# Replacements in a minibinder against UPF0102 protein DBX63_05305

The starting design was a 64-residue minibinder, with three strands and a helix, modelled against the clostridial UPF0102 protein DBX63_05305.

Target sequence: MNRRELGALGEALALRYMQERGFVLLAKNYRALRCEIDLVLRDGKTIVFAEVKTRAASSAYGLGREAVTAAKQRNIAKAAAAYLAAYSLYDACVRFDVLEVDAANNSVTHIPGAFTL

Starting design: DNAFPIAKINLDGKTYIVVLVREDGELKLRVYTVDKKTGKLKPLDPKKDKEEYKRVLKKFREQQ

Predicted structure:
């Protein structure tokens, strides 16, 4: 399985996990301002901007589990602001989540509010 | 609450700052204009200043 296919599997697993828990999908792979947000979801009045991090089956030492860098956090925040503007969501509450996917075990770990800027 | 500047927008001779602001523990999108005489920030109200607000955010989306 190549990296593109692994990423697609990880996003599918993450999305299923969140939908089973009542989150509503608003957008996948949203691109704005040269930035990308893997999943945009709604949890009540909160718009959740989620980064999906998928680990390959052979990784025993957490490859792909690095923290979201400050630079990436700022890029995600810019794309999130663009999303809110495009859809006139001026009063929405915003949260940034991480979804860690272990593709070998089809398991998802949800880290709500993973960064707050 | 913390304020996280996202972009500076120049439109129609005015300067605007697009910001994510933490209010009561929640992040929200806000837009401010800069008073050139005083340098003070004045919030744009998306209801009272609706058209100006929309124009600024449209420019913000187009800048990249």
């Amino acid at each position: 399985m190549n990296r593109r296919e692994l990423g697609a599997l990880g996003e599918a697993l993450a999305l299923r996990y969140m939908q089973e828990r009542g989150f509503v999908l608003l957008a996948k792979n949203y691109r704005a301002l040269r930035c990308e947000i893997d999943l945009v979801l709604r949890d009540g009045k909160t718009i959740v901007f989620a980064e999906v991090k998928t680990r390959a089956a052979s990784s025993a030492y957490g490859l792909g589990r690095e923290a979201v860098t400050a630079a990436k956090q700022r890029n995600i925040a810019k794309a999130a602001a663009a999303y809110l503007a495009a859809y006139s969501l001026y009063d929405a509450c915003v949260r940034f989540d991480v979804l860690e996917v272990d593709a070998a075990n089809n398991s998802v770990t949800h880290i709500p509010g993973a960064f707050t800027l | 609450d913390n304020a996280f500047p996202i972009a500076k927008i120049n439109l129609d001779g005015k300067t605007y700052i697009v910001v994510l602001v933490r209010e009561d523990g929640e992040l929200k999108l806000r837009v401010y204009t800069v008073d050139k005489k005083t340098g003070k920030l004045k919030p744009l109200d998306p209801k009272k200043d609706k058209e100006e607000y929309k124009r600024v955010l449209k420019k913000f989306r187009e800048q990249q």

The binder's third strand lay along a target strand, its Leu27 forming a backbone hydrogen bond with the target's Val94. Its sheet reached across to the target's helical Ala77 and Ala81, while its helix covered the target's Ala82, Ala85, Ala86 and Tyr90.

Nothing was measured in a lab: structures and outcomes alike were computed. We compared each mutant with the current lead, the best design up to that point.

## Phe4Asp, Phe60Pro and Arg61Thr

Given Phe4Asp, Phe60Pro and Arg61Thr, the mutant was expected to fall far short of the current lead. It had no reliable modelled placement. The binder's Phe4 had touched the target's Leu117, and its helical Phe60 and Arg61 had covered the target's alanines. Losing both rings and putting proline into a helix could each have hurt.

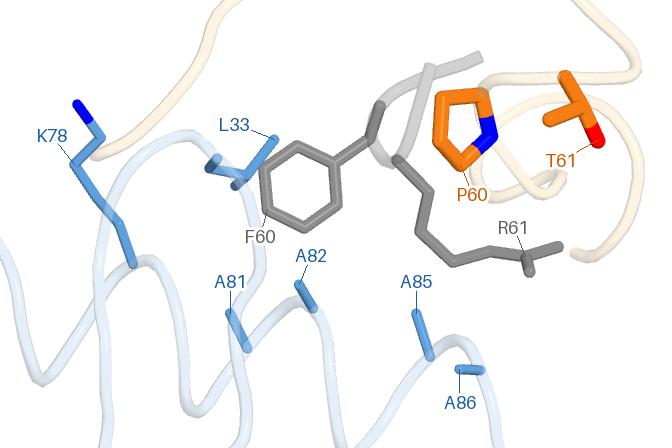
Phe60Pro and Arg61Thr laid onto the earlier pose, with old side chains gray, new ones orange and target residues, including Ala81, Ala82 and Ala85, blue. Throughout, dashed lines are the polar contacts of just the one model drawn; the text goes by what most predictions agree on, which may be fewer bonds.

## Glu26His and Phe60Lys

With Glu26His and Phe60Lys, predicted binding diminished sharply, and no trustworthy complex emerged. The binder's Glu26 had rested on the target's Cys93, and its Phe60 on the target's Leu33, Ala81 and Ala82. That greasy patch probably suited a ring better than a charged lysine.

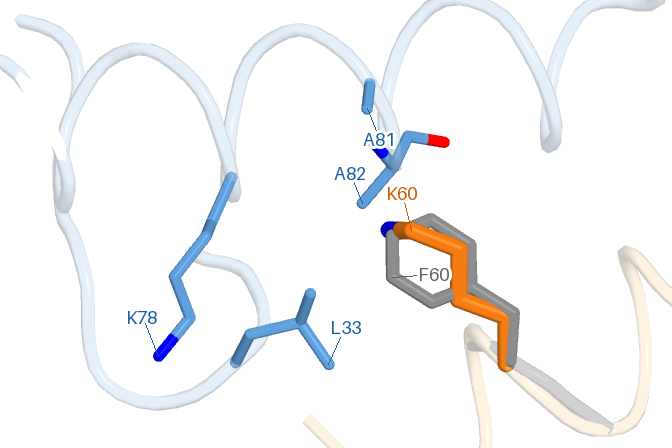
Phe60Lys laid onto the earlier pose, near the target's Leu33, Ala81 and Ala82.

## Phe4Tyr, Leu20Pro and Arg61Ile

Predicted affinity after Phe4Tyr, Leu20Pro and Arg61Ile stood far below that of the current lead, with the docking uncertain. The binder's Leu20, in the second strand, had met the target's Ala77 and Phe96. Proline lacks the backbone NH that strands use to pair, making it one suspect among the three.

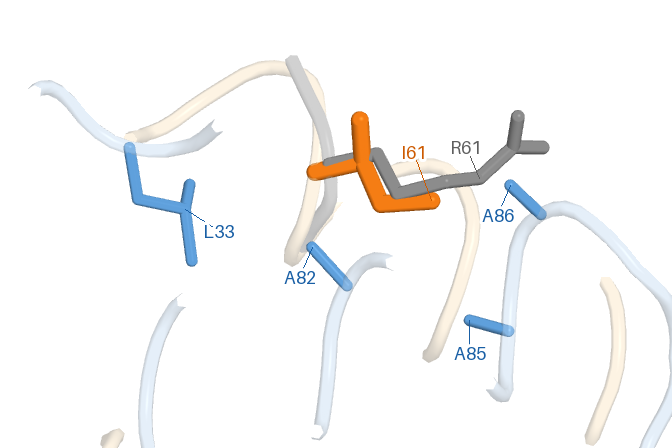
Arg61Ile beside the target's Ala82, Ala85 and Ala86.

## Arg30Lys and Leu57Pro

The Arg30Lys, Leu57Pro mutant was predicted to bind much more weakly, and could not be placed with confidence. The binder's Arg30 had only grazed the target's Tyr90, whereas its Leu57 had sat against both that ring and the target's Ala85. Proline may have disrupted the helix carrying this contact.

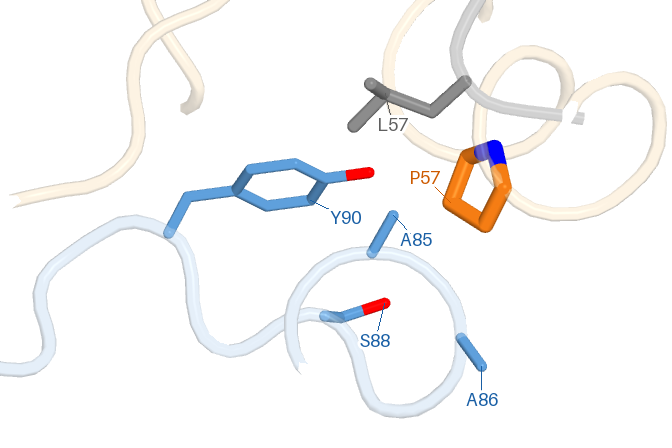
Leu57Pro beside the target's Ala85 and Tyr90.

## Arg22Thr and Phe60Ile

Here is what Arg22Thr and Phe60Ile did: they lowered computed affinity steeply, leaving no dependable pose. The binder's Arg22 had hydrogen-bonded to the backbone of the target's Thr116, a long reach for threonine. Isoleucine kept binder position 60 hydrophobic but lacked the ring's breadth. Either change might have mattered.

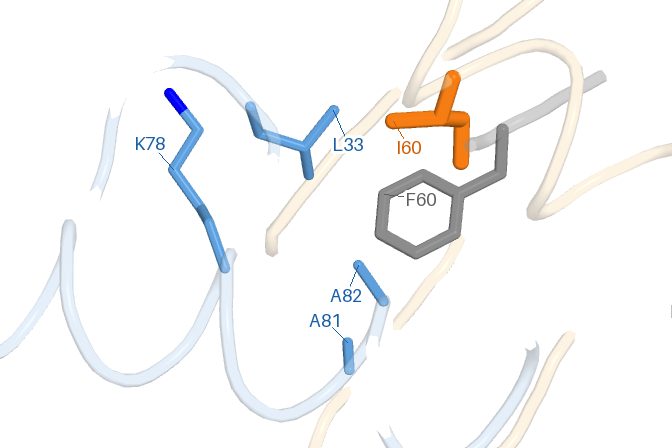
Phe60Ile beside the target's Leu33, Ala81 and Ala82.

## Phe4Val and Leu20Asn

Carrying Phe4Val and Leu20Asn, the mutant was expected to trail the current lead badly. Its position on the target was unresolved. Valine shortened the side chain that had reached the target's Leu117, and asparagine put a polar amide where leucine had met the target's Phe96. Both plausibly cost hydrophobic contact.

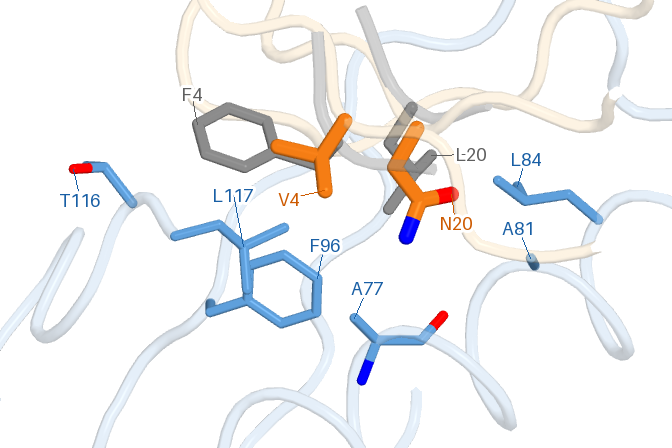
Phe4Val and Leu20Asn laid onto the earlier pose, near the target's Ala77, Phe96 and Leu117.

## Ile17Ala and Tyr53Arg

With Ile17Ala and Tyr53Arg, modelled binding was roughly preserved. Binder position 17 had no consistent contact before or after. In the helix, Arg53 kept the tyrosine's contact with the target's Tyr90 and added a salt bridge to the target's Asp91. However, the binder's Pro46 left Tyr90 and its Leu57 left the target's Ala85, perhaps cancelling any benefit. Neither replacement was kept.

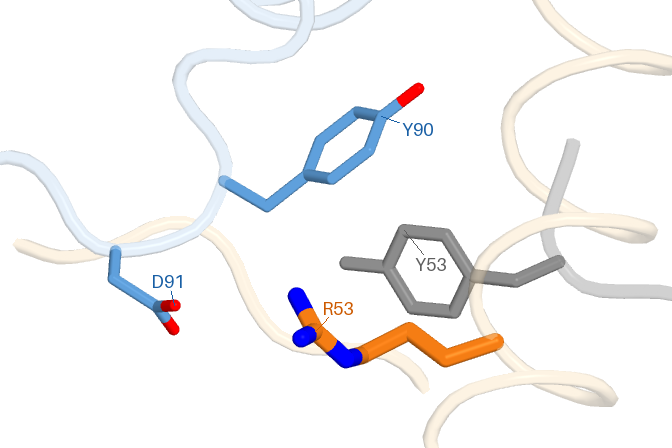
Tyr53Arg beside the target's Tyr90 and Asp91.

## Phe4Tyr and Lys28Ala

Computed affinity after Phe4Tyr and Lys28Ala lay well below that of the current lead, and no convincing arrangement was found. Tyrosine added a hydroxyl to the ring that had touched the target's Leu117, while alanine removed most of a side chain that had leaned on the target's Cys93. Their effects could not be separated.

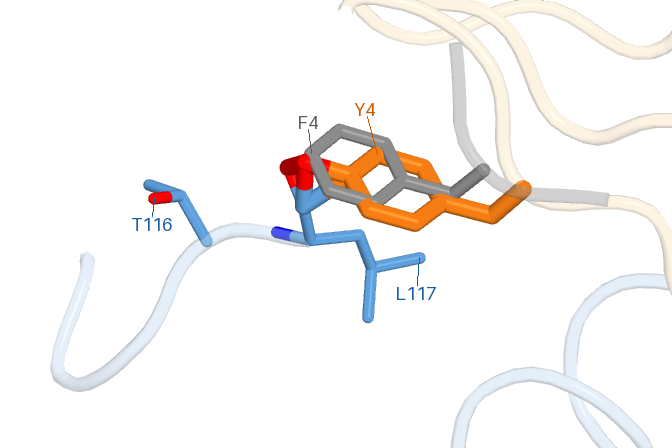
Phe4Tyr beside the target's Thr116 and Leu117.

## Arg22Leu, Lys28Leu and Arg61Tyr

The Arg22Leu, Lys28Leu, Arg61Tyr mutant was forecast to bind far more weakly, with its placement in doubt. Three positively charged side chains, formerly against the target's Thr116, Cys93 and helical alanines, had become largely hydrophobic. Added greasiness was apparently not enough, though we had no reliable contacts to show why.

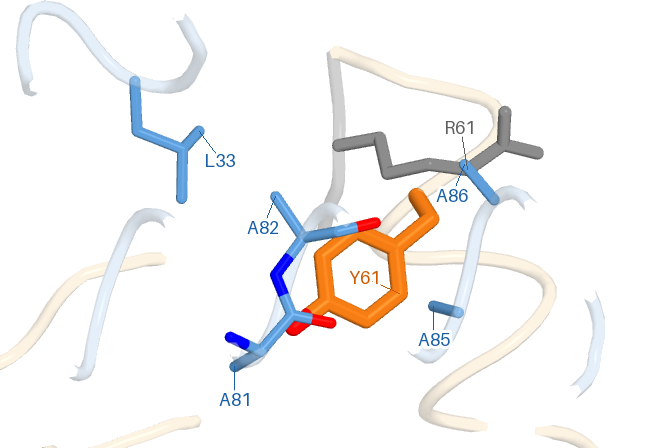
Arg61Tyr beside the target's Ala82, Ala85 and Ala86.

## Lys28Val and Arg61Leu

Here is what Lys28Val and Arg61Leu did: they raised predicted affinity greatly. The binder's Val28 stayed on the target's Cys93, and its Leu61 added the target's Ala82 to the existing contacts with Ala85 and Ala86. Valine favors strands and leucine favors helices, so each may have offered a nonpolar surface suited to its backbone. The gain came even though the binder's Arg22 lost its hydrogen bond and its Leu29 left the target's Ala81. Both replacements went forward in what became the current lead.

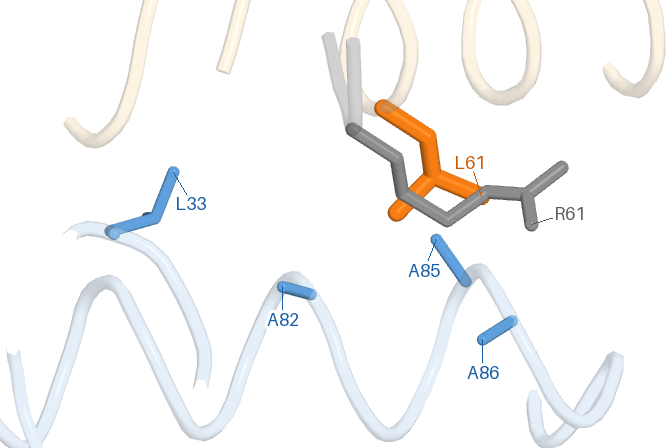
Arg61Leu beside the target's Ala82, Ala85 and Ala86.

## Phe4Tyr, Lys8Ser and Leu57Tyr

Given Phe4Tyr, Lys8Ser and Leu57Tyr, the mutant was expected to bind far less well than the current lead. The binder's Phe4 had by now been touching the target's Arg74, Ala77 and Leu117, but tyrosine kept only Leu117. Binder position 8 stayed out of steady contact, and Tyr57 retained the leucine's partners. The binder's Ile6 lost the target's Ala81 while its Leu29 regained it, suggesting that the sheet had shifted.

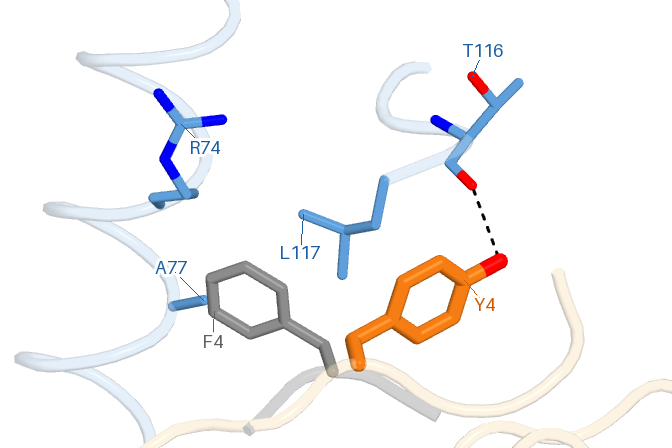
Phe4Tyr beside the target's Arg74, Ala77 and Leu117.

## Asp1Ser, Pro46Leu and Gln64Met

With Asp1Ser, Pro46Leu and Gln64Met, predicted binding was enhanced. The binder's Ser1 brushed the target's Leu117, where aspartate had made no steady contact. Its loop residue Leu46 kept the target's Tyr90 and also reached Asp91, and its terminal Met64 kept the target's Leu33 and added Ala82. Longer or less polar side chains may have extended the buried surface at its edges. All three replacements joined the current lead, with the credit undivided.

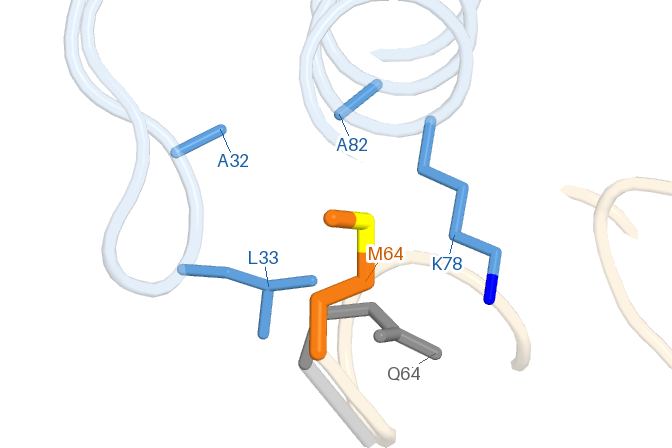
Gln64Met beside the target's Leu33 and Ala82.

## Ser1Ala, Glu26Arg and Leu27Glu

Modelled affinity after Ser1Ala, Glu26Arg and Leu27Glu stood far beneath that of the current lead. Contacts at binder positions 1 and 26 were unchanged. The binder's Glu27 kept the strand pairing with the target's Val94 and gained a hydrogen bond to the backbone of the target's Leu117, but lost Phe96. The binder's Leu20 also left that ring, for the target's Ala77 and Leu117. A carboxylate in this hydrophobic cluster probably cost more than its new bond repaid.

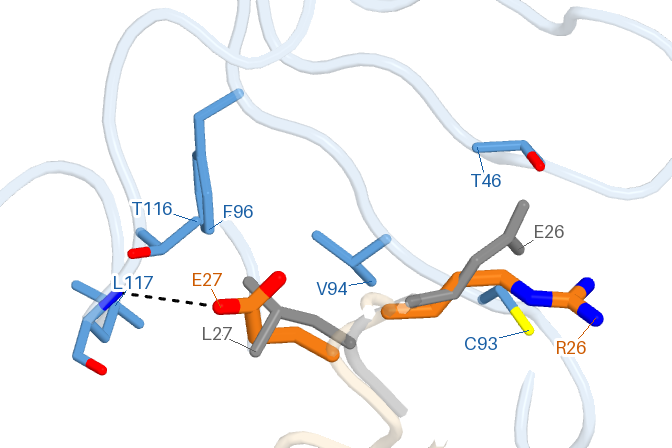
Leu27Glu and Glu26Arg beside the target's Cys93, Val94, Phe96 and Leu117.

## Pro5Ile and Tyr32Phe

The Pro5Ile, Tyr32Phe mutant was predicted to bind about on par with the current lead. Neither strand position had held a steady contact. Afterwards the binder's Ile5 just skimmed the target's Lys78, which its Phe4 now met too, and its Phe32 stayed clear. These changes seemed too peripheral to matter and were not kept.

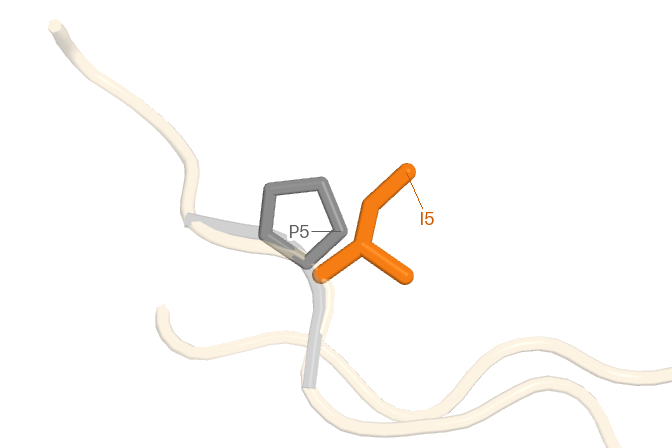
Pro5Ile, with no target residue close enough to be drawn.

## Val28Ile and Leu61Lys

Here is what Val28Ile and Leu61Lys did: they cut expected affinity heavily. The binder's Ile28 lost the target's Cys93 and merely grazed Ala92. Its Lys61 kept the target's Ala85 and Ala86 but lost Ala82, the same footprint as the original arginine. A charge over the alanines, a poorer fit on the strand, or both could have been responsible.

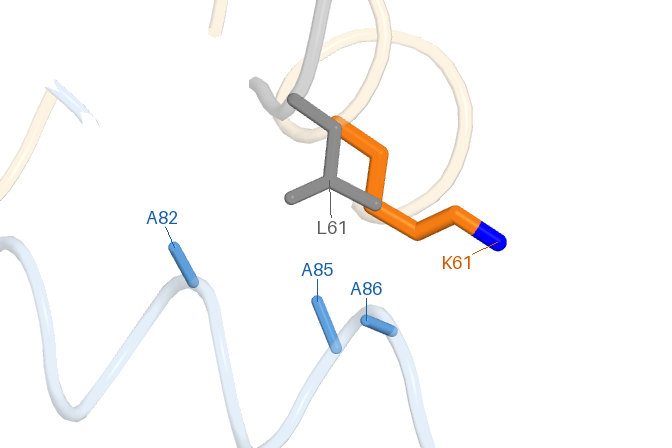
Leu61Lys beside the target's Ala82, Ala85 and Ala86.

## Leu20Phe, Leu27Phe and Leu46Ala

Given Leu20Phe, Leu27Phe and Leu46Ala, the mutant was expected to roughly equal the current lead. The binder's Phe20 spread from the target's Phe96 onto Ala77, Ala80, Ala81, Leu84 and Val94. Its Phe27 kept the strand pairing and added the target's Leu117, and hydrogen bonds appeared elsewhere. Its Ala46, however, scarcely reached the target's Tyr90 and Asp91. Gains in the sheet may have offset the loss in the loop, and the current lead stayed.

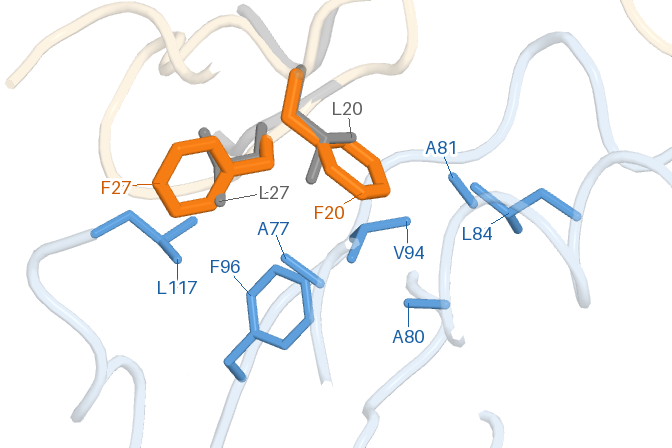
Leu27Phe and Leu20Phe beside the target's Ala77, Leu84, Val94, Phe96 and Leu117.

## Phe4Tyr and Leu57Tyr

With Phe4Tyr and Leu57Tyr, computed binding diminished. Both tyrosines kept their predecessors' partners, so those contacts did not explain the drop. Despite some gains elsewhere, the binder's Tyr53 and Lys54 both left the target's Tyr90, perhaps displaced by the bulkier residue at position 57. Neither replacement was kept.

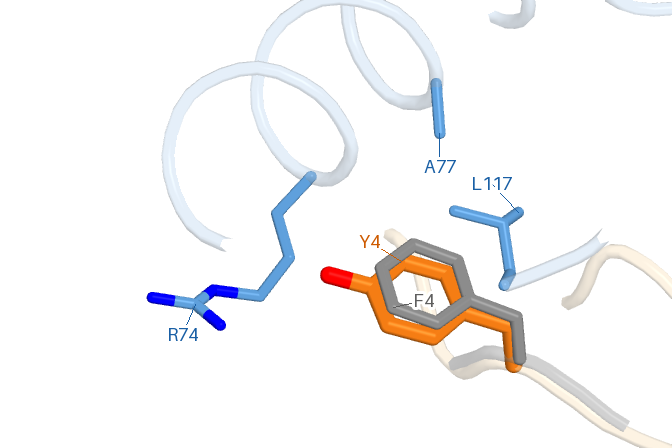
Phe4Tyr beside the target's Arg74, Ala77 and Leu117.

## What the predictions favored

The best design carried Asp1Ser, Lys28Val, Pro46Leu, Arg61Leu and Gln64Met. It had a confidently modelled interface and was predicted to bind far better than the start.

Final design: SNAFPIAKINLDGKTYIVVLVREDGELVLRVYTVDKKTGKLKPLDLKKDKEEYKRVLKKFLEQM

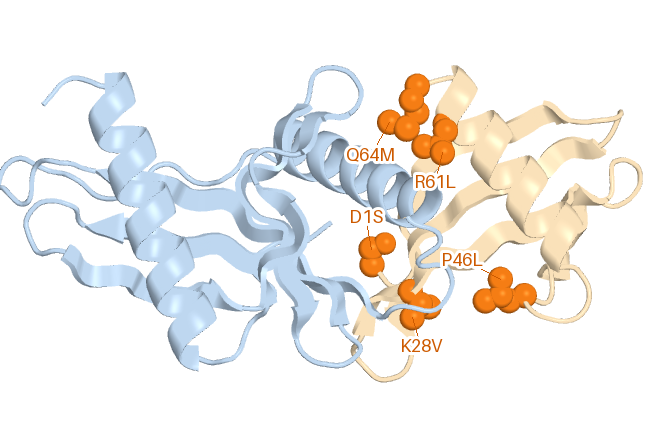
The final complex, with the target pale blue, the binder pale orange and side chains that differ from the start as orange spheres.

The predictions favored a largely hydrophobic face anchored by strand pairing between binder position 27 and the target's Val94. Around the target's Phe96, binder positions 20 and 27 suited leucine, with phenylalanine tolerated, and valine at 28 fitted against the target's Cys93. The binder's Phe4 and Ile6 covered the target's helix around Ala77.

The target's run of alanines from Ala81 to Ala86 was best served by the binder's Leu57, Phe60 and Leu61, with Met64 reaching the target's Leu33. The target's Tyr90 was surrounded by the binder's Leu46, Tyr53, Lys54 and Leu57.

Because replacements always came in groups, the warnings were inferences. The predictions argued against proline in the contacting strands and helix, against charge at binder positions 27, 60 and 61, and against giving up Phe4 or Phe60. Even tyrosine at 4 or 57 appeared only in mutants predicted to be weaker. Extra polar bonds or bulk were no guarantee, and what the predictions favored was nonpolar side chains of the right shape.